Student: The target is a glyoxalase/bleomycin resistance protein/dioxygenase superfamily protein from Pseudomonadota: MNAPAAVPHPTASDAAGIVPVKLAHYVIRAKKFQDMLAWYRKVFHLKTSFEAPVIAFLTYDEEHHRIAFLNTEHLPSPDTMRTGIDHIAFTYRNIGDLLGNFERLQKDGITPFWCINHGMSTSMYYRDPDGNEIELQIDNFPTMDECKAWFASPEFAANPIGVQFDPDALLAKLRAGVPESELLKQGAAPLAKEKEYIFTTLPPPPG

The starting minibinder has 79 residues: MLARDMSSTANYIFRAMLARAKERLREDPDGVDPAVVLARAFGILVDEDNPAYRRLARYRDRMSPDPAARLFDRIAERL

Predicted starting complex, target first:
């Protein structure tokens, strides 16, 4: 019977190259604990690894948990004006899955508040019941070299935020057979009608 | 209200874009197109065939540098 091989002890030079393998999970302090569990189960199809009144461990893949929730209803509500995590983003396989998930969630009354093509990603932003911003996205470039070229481009320099899209129109184009390469371009389904807030803050145009 | 309709990251970048546009208006009033500044700030495609952009473009034709700078300030206050 062979003894298992000893795990090598890293040296200082070996340690210089040590990086994480993956993002394991994160933990949310949840003010509206039950509403938060219900929302995340709907959005991500989460399975329960463990659940109790004060804590839940949920997952959408092979990890023992990806998102954990602490029941902190006794704490003050979240405040977006404080330094901290701005948002968390999840990548989907392709535009079909992103828009299929949008359509599914829309039927349950869960809708994004901001849909934008950042150039390197096509992104749909949601708010959970506590008001945290969650980004559901796809990568628009298949390689990092193409993404680096985008970051170096005059187009990115001129508009580092991106171009909003109408998710219903983009979904309709997908179903009409428009190729993915066209759907991922900024301007593919532009917001033809300005969002209400921009035109409610502007004075009427002259005459 | 206005901040709720965009990401927190975009909100902070918007403030910087509007402040920079005001500086450029003082430096080179003819080099700043207020309609383009607003369109980019709100993620509206800059394209004359885009109805949302055409609506903003009406402001460009009738907006002098001082009213444009004041408009940018009012929008930044609401972000």
């Amino acid at each position: 019977m062979n003894a298992p091989a000893a795990v090598p002890h890293p040296t200082a030079s070996d340690a210089a190259g040590i990086v994480p393998v993956k993002l394991a999970h994160y933990v949310i302090r949840a003010k509206k604990f039950q509403d938060m569990l219900a929302w995340y189960r709907k959005v991500f199809h989460l399975k329960t690894s463990f659940e109790a009144p004060v804590i839940a461990f949920l997952t959408y893949d092979e990890e023992h948990h990806r998102i954990a929730f602490l029941n902190t209803e006794h704490l003050p509500s979240p405040d977006t004006m404080r330094t901290g995590i701005d948002h968390i983003a999840f990548t989907y396989r392709n535009i079909g899955d992103l828009l299929g998930n949008f359509e599914r969630l829309q039927k349950d009354g869960i809708t994004p508040f901001w849909c934008i093509n950042h150039g390197m990603s096509t992104s749909m932003y949601y708010r959970d019941p506590d008001g945290n911003e969650i980004e559901l996205q796809i990568d628009n470039f298949p390689t990092m070299d193409e993404c680096k070229a985008w970051f170096a481009s005059p187009e990115f320099a001129a508009n580092p935020i991106g171009v909003q899209f109408d998710p219903d129109a983009l979904l309709a184009k997908l179903r009409a057979g428009v190729p993915e390469s066209e759907l991922l371009k900024q301007g593919a389904a532009p917001l033809a009608k300005e969002k209400e807030y921009i035109f409610t803050t502007l004075p009427p145009p002259p005459g | 209200m206005l901040a709720r309709d965009m990401s927190s990251t975009a909100n902070y970048i918007f403030r910087a874009m509007l402040a920079r546009a005001k500086e450029r208006l003082r430096e080179d009033p003819d080099g700043v197109d207020p309609a383009v500044v607003l369109a980019r700030a709100f993620g509206i495609l800059v394209d004359e065939d885009n109805p949302a952009y055409r609506r903003l473009a009406r402001y460009r034709d009738r907006m002098s540098p001082d009213p444009a700078a004041r408009l940018f300030d009012r929008i930044a206050e609401r972000l």

Where does it sit?

Tutor: The binder's opening loop and first helix meet target strands carrying Trp114, Tyr125, Arg127 and Glu133. Its second helix lies by the target loop around Gln164, and its later helices cover target Phe199 through Pro206. All structures and binding outcomes here are computed, not measured. Each mutant is compared with the reference, the best design so far.

Student: Would Ser7→Glu disrupt binding to the target?

Tutor: Yes, predicted binding is weaker. Binder Ser7, in the opening loop, rests against target Trp114 and Tyr125. The mutant cannot be placed reliably, but a longer, charged side chain probably fits poorly against those rings.

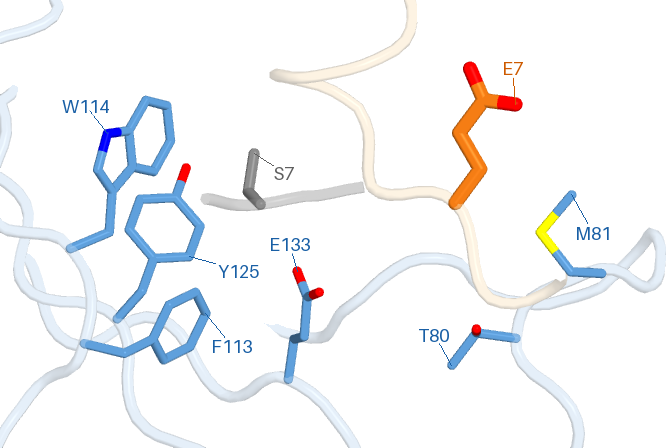
Ser7→Glu is overlaid on the earlier pose, with the old side chain gray, the new one orange, and target residues including Trp114 and Tyr125 blue. These views use one predicted model apiece and draw its polar contacts as dashes; a bond that most other predictions lack is treated as absent in the text.

Student: Tell me whether Pro51→Phe leaves binding better or worse than the reference.

Tutor: Neither; predicted binding is about equal. Binder Pro51, in helix 3, has no consistent partner, whereas phenylalanine lies against target Lys193. Binder Met6 and Ala52 also gain contacts, so more contact need not mean a better design.

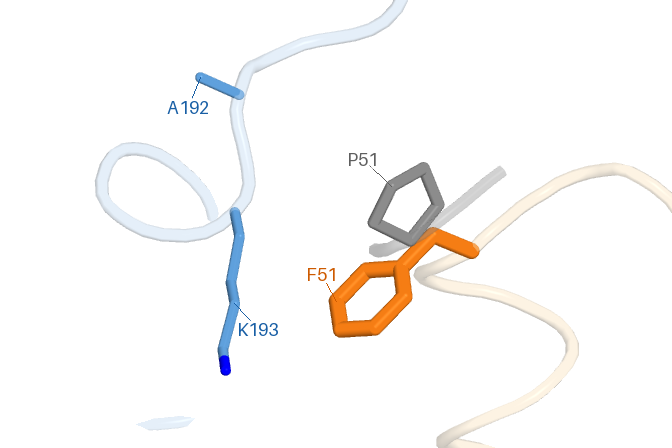
Pro51→Phe is shown with target Ala192 and Lys193.

Student: How should Tyr12→Arg/Ala52→Leu rank against the reference?

Tutor: Level with it in predicted binding. In binder helix 1, Tyr12 only grazes target Met81, while arginine forms a salt bridge with target Asp86 and a hydrogen bond to the Thr80 backbone. In helix 3, leucine turns alanine's light touch into packing against target Leu191, Ala192, Lys193 and Phe199. These contacts don't explain the lack of gain.

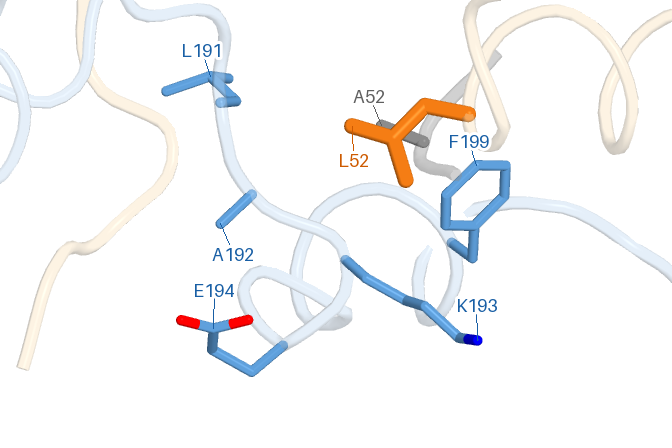
Ala52→Leu is shown with target Leu191 through Glu194 and Phe199.

Student: Would Ser8→Pro disrupt binding?

Tutor: Yes, binding is predicted to suffer. Binder Ser8, in helix 1, hydrogen-bonds to target Glu133 through both backbone and side chain. The mutant's placement is uncertain, but proline has neither an amide hydrogen nor a hydroxyl, so it probably cannot keep those bonds.

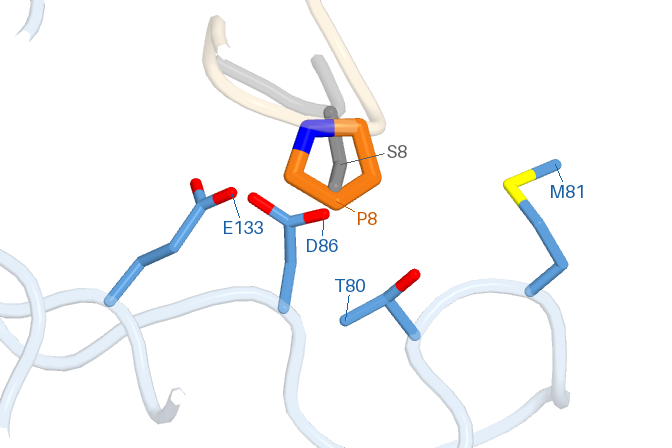
Ser8→Pro is shown with target Thr80, Met81, Asp86 and Glu133.

Student: Does Leu71→Phe/Arg78→Tyr leave binding better or worse?

Tutor: Worse, by prediction. In binder helix 4, Leu71 sits against target Leu202 and Pro203, and Arg78 against target Thr201. Rigid rings may fit this stretch less well, but no dependable pose emerges, and neither substitution can be blamed alone.

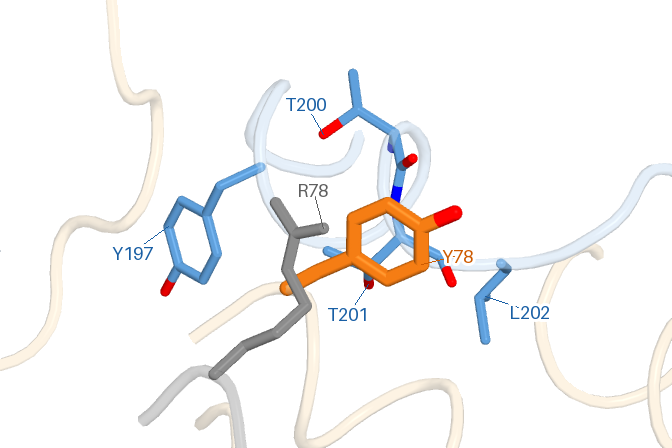
Arg78→Tyr is overlaid on the earlier pose beside target Tyr197, Thr200, Thr201 and Leu202.

Student: Where does Gly43→Tyr rank?

Tutor: Far below the reference in predicted binding. Binder Gly43, in the loop after helix 2, makes a backbone-to-backbone hydrogen bond with target Gln164. The mutant has no trustworthy placement. That close approach may need glycine's small size or its unusual range of backbone angles.

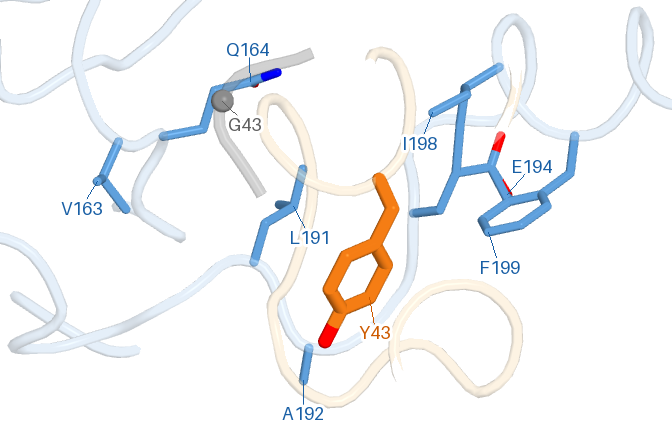
Gly43→Tyr is overlaid on the earlier pose among target residues including Val163, Gln164 and Ile198.

Student: Would Leu2→Phe disrupt binding?

Tutor: No, modelled binding looks undisturbed. Binder Leu2, in the opening loop, has no stable contact, while phenylalanine reaches target Tyr197. Binder Met6 gains target Trp114 as binder Met17 loses target Ile161, so the changes may offset each other. The starting design remains the reference.

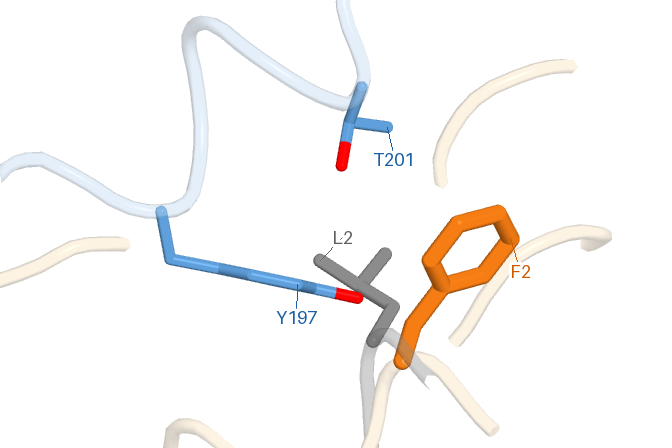
Leu2→Phe is shown with target Tyr197 and Thr201.

Student: Tell me whether Asp5→His leaves binding better or worse.

Tutor: Far better, as predicted by the modelling, and this mutant becomes the reference. Both side chains lie against target Tyr197 from the opening loop. Histidine's largely neutral ring probably suits that aromatic neighbor better than a carboxylate, which is costly to shield from water. Binder Leu2 also gains target Thr201, and binder Met6 gains target Trp114, although binder Met17 and Leu45 lose target Ile161 and Gly187, respectively.

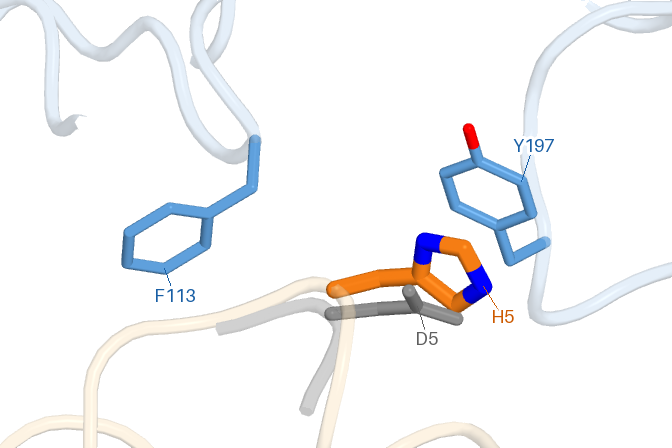
Asp5→His is shown with target Phe113 and Tyr197.

Student: How should Asn11→Arg rank against this reference?

Tutor: Above it in predicted binding, so Arg11 is carried forward with His5. Binder Asn11, in helix 1, has no lasting contact, and arginine merely brushes target Thr80 and Met81, while binder Met6 loses its packing against target Trp114. The contacts leave this gain unexplained.

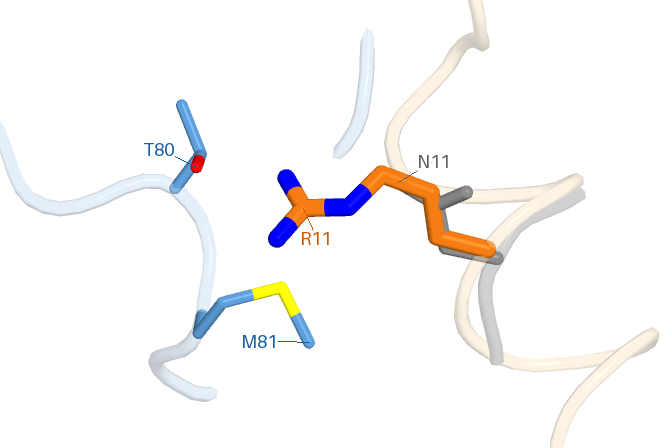
Asn11→Arg is shown with target Thr80 and Met81.

Student: Would Gly43→Pro/Leu71→Phe disrupt binding?

Tutor: Yes, predicted binding falls sharply. In the reference, binder Gly43 bonds to the backbone of target Gln164, and binder Leu71 touches target Leu202. The mutant's pose is unresolved. Proline could distort that backbone pairing, but both positions have appeared in other weakened mutants, and this one doesn't separate their effects.

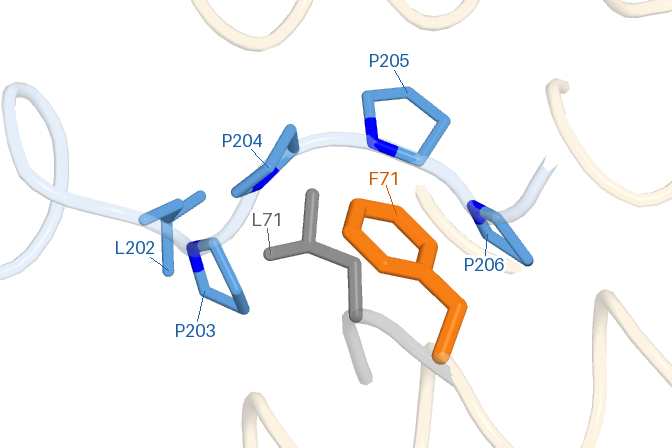
Leu71→Phe is shown with target Leu202 through Pro206.

Student: Is binding better or worse with Phe14→Ala/Arg58→His?

Tutor: Better, according to the prediction, and both substitutions join the reference. In binder helix 1, Phe14 presses on target Ile161, which alanine hardly reaches. Binder position 58, in helix 3, has no regular partner either way. Binder Met17 regains target Ile161, and binder Ala3 and Leu45 recover contacts, while binder Met6, Arg40 and Arg62 lose some. Removing the ring may let the binder resettle, but neither substitution can take the credit alone.

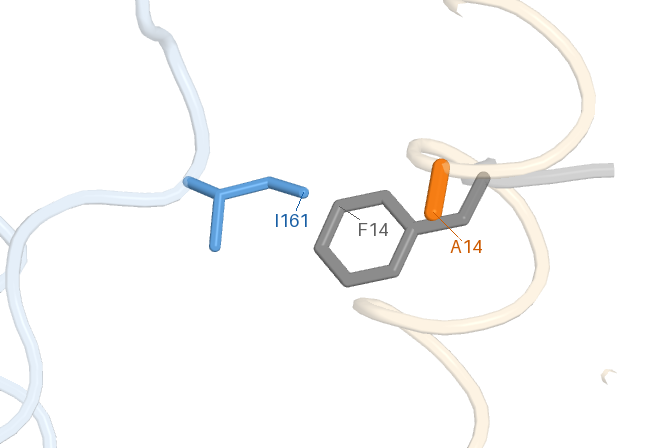
Phe14→Ala is shown with target Ile161.

Student: Where does Leu2→His/Met6→Trp rank?

Tutor: Below the reference in computed binding. Binder Leu2 now rests on target Tyr197 and Thr201, and histidine holds neither. Binder Met6 only skims the target, whereas tryptophan lies against target Trp114 and Tyr197 and hydrogen-bonds to Arg127 and Gln164. However, binder His5 loses target Tyr197, and binder Ser7 loses target Tyr125. The loop's new contacts apparently fail to repay those it gives up.

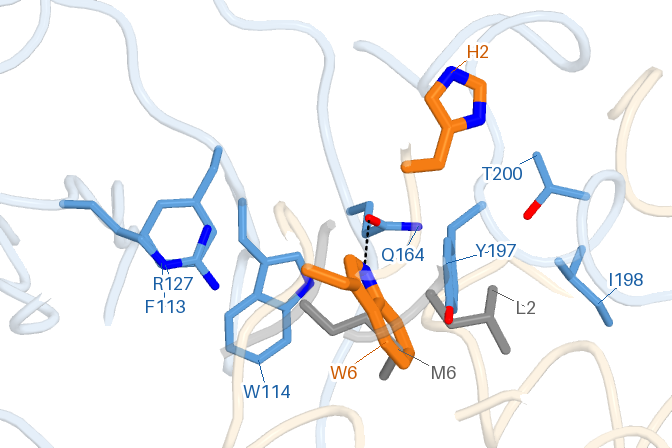
Leu2→His/Met6→Trp is shown with target residues including Trp114, Arg127, Gln164 and Tyr197.

Student: Would Ala41→Val disrupt binding?

Tutor: No, predicted binding is about the same, and alanine stays. Either side chain, in binder helix 2, only grazes target Ile161. Binder Arg62 gains target Pro206, while binder Ser8 loses its side-chain bond to target Glu133 but keeps the backbone one.

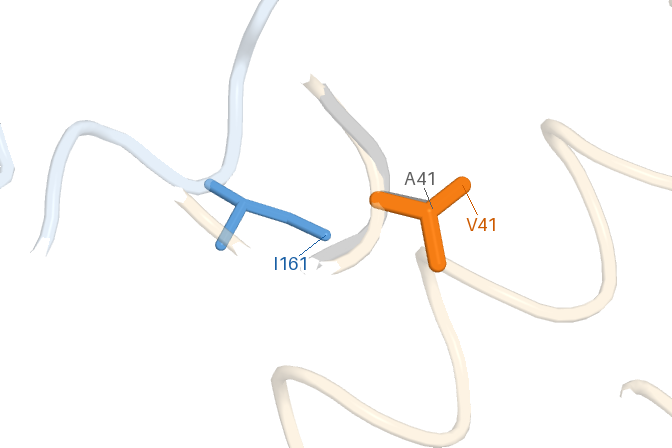
Ala41→Val is shown with target Ile161.

Student: Tell me whether Ser8→Pro leaves binding better or worse in the current reference.

Tutor: Far worse, by prediction. Proline lies against target Met81, and serine's hydrogen bonds to target Glu133 are gone. Binder Leu2 also loses target Tyr197, and binder Ala3 its bond to target Arg127. Since the previous mutant tolerates losing the side-chain bond, the backbone bond may matter more.

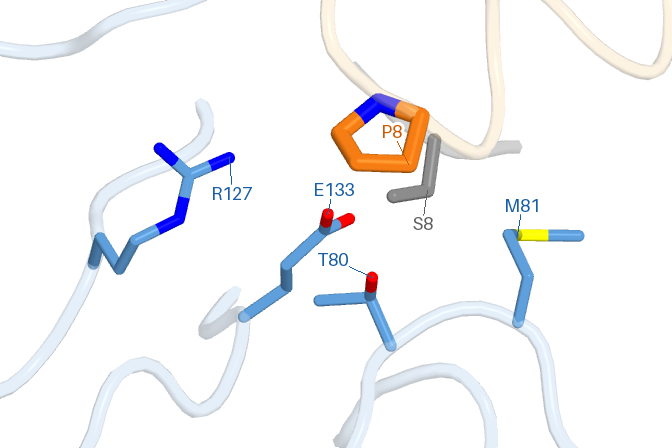
Ser8→Pro is shown with the old binder overlaid on the new pose, beside target Thr80, Met81, Arg127 and Glu133.

Student: How should Ser7→Tyr/Met17→Phe rank?

Tutor: Far below the reference in predicted binding. Binder Ser7 nestles against target Phe113, Trp114 and Tyr125, whereas tyrosine instead hydrogen-bonds to target Asp86. In helix 1, phenylalanine loses methionine's contact with target Ile161. Binder Ala3 and Arg4 also lose their backbone bonds to target Arg127, and binder His5 leaves target Tyr197. Bulk at position 7 may dislodge the loop, consistent with Ser7→Glu, though Met17→Phe could contribute.

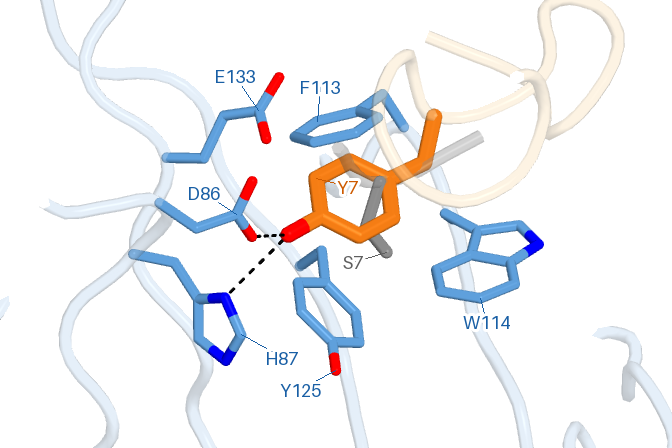
Ser7→Tyr is shown with target residues including Asp86, Phe113, Trp114 and Tyr125.

Student: Which design is best overall?

Tutor: The one carrying Asp5→His/Asn11→Arg/Phe14→Ala/Arg58→His. It is predicted to bind far better than the start, with a confidently modelled interface. Its sequence is: MLARHMSSTARYIARAMLARAKERLREDPDGVDPAVVLARAFGILVDEDNPAYRRLAHYRDRMSPDPAARLFDRIAERL

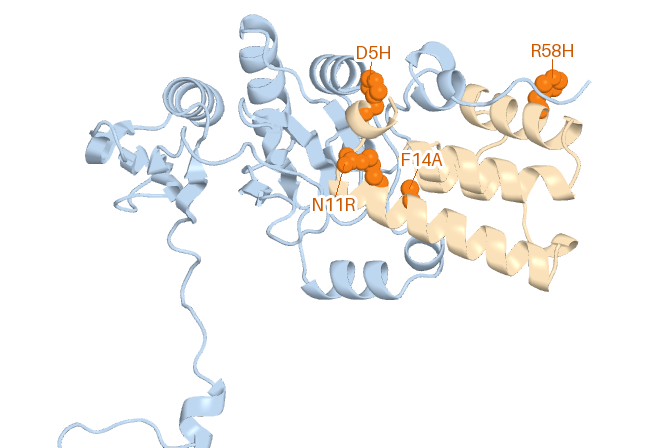
The final complex shows the target in pale blue and the binder in pale orange, with side chains that differ from the start as orange spheres.

Student: What does this target want from a binder?

Tutor: The predictions favor close backbone contacts: binder Ala3 and Arg4 with target Arg127, binder Ser8 with target Glu133, and binder Phe42 and Gly43 with target Gln164. Among side chains, they favor histidine over aspartate at binder position 5, against target Tyr197, and a small serine at position 7, against the target's aromatic cluster. Binder Arg11 and the Ala14/His58 pair also help, for less certain reasons.

The best design keeps nonpolar packing as well: binder Ile13 and Met17 on target Ile161, binder Leu56 on target Phe199, and binder Tyr59 and Leu71 along the target's proline-rich tail. The predictions disfavor proline at binder position 8, replacing Gly43, and large or charged residues at position 7. Added bulk elsewhere brings no predicted gain in these mutants, even when it adds contacts.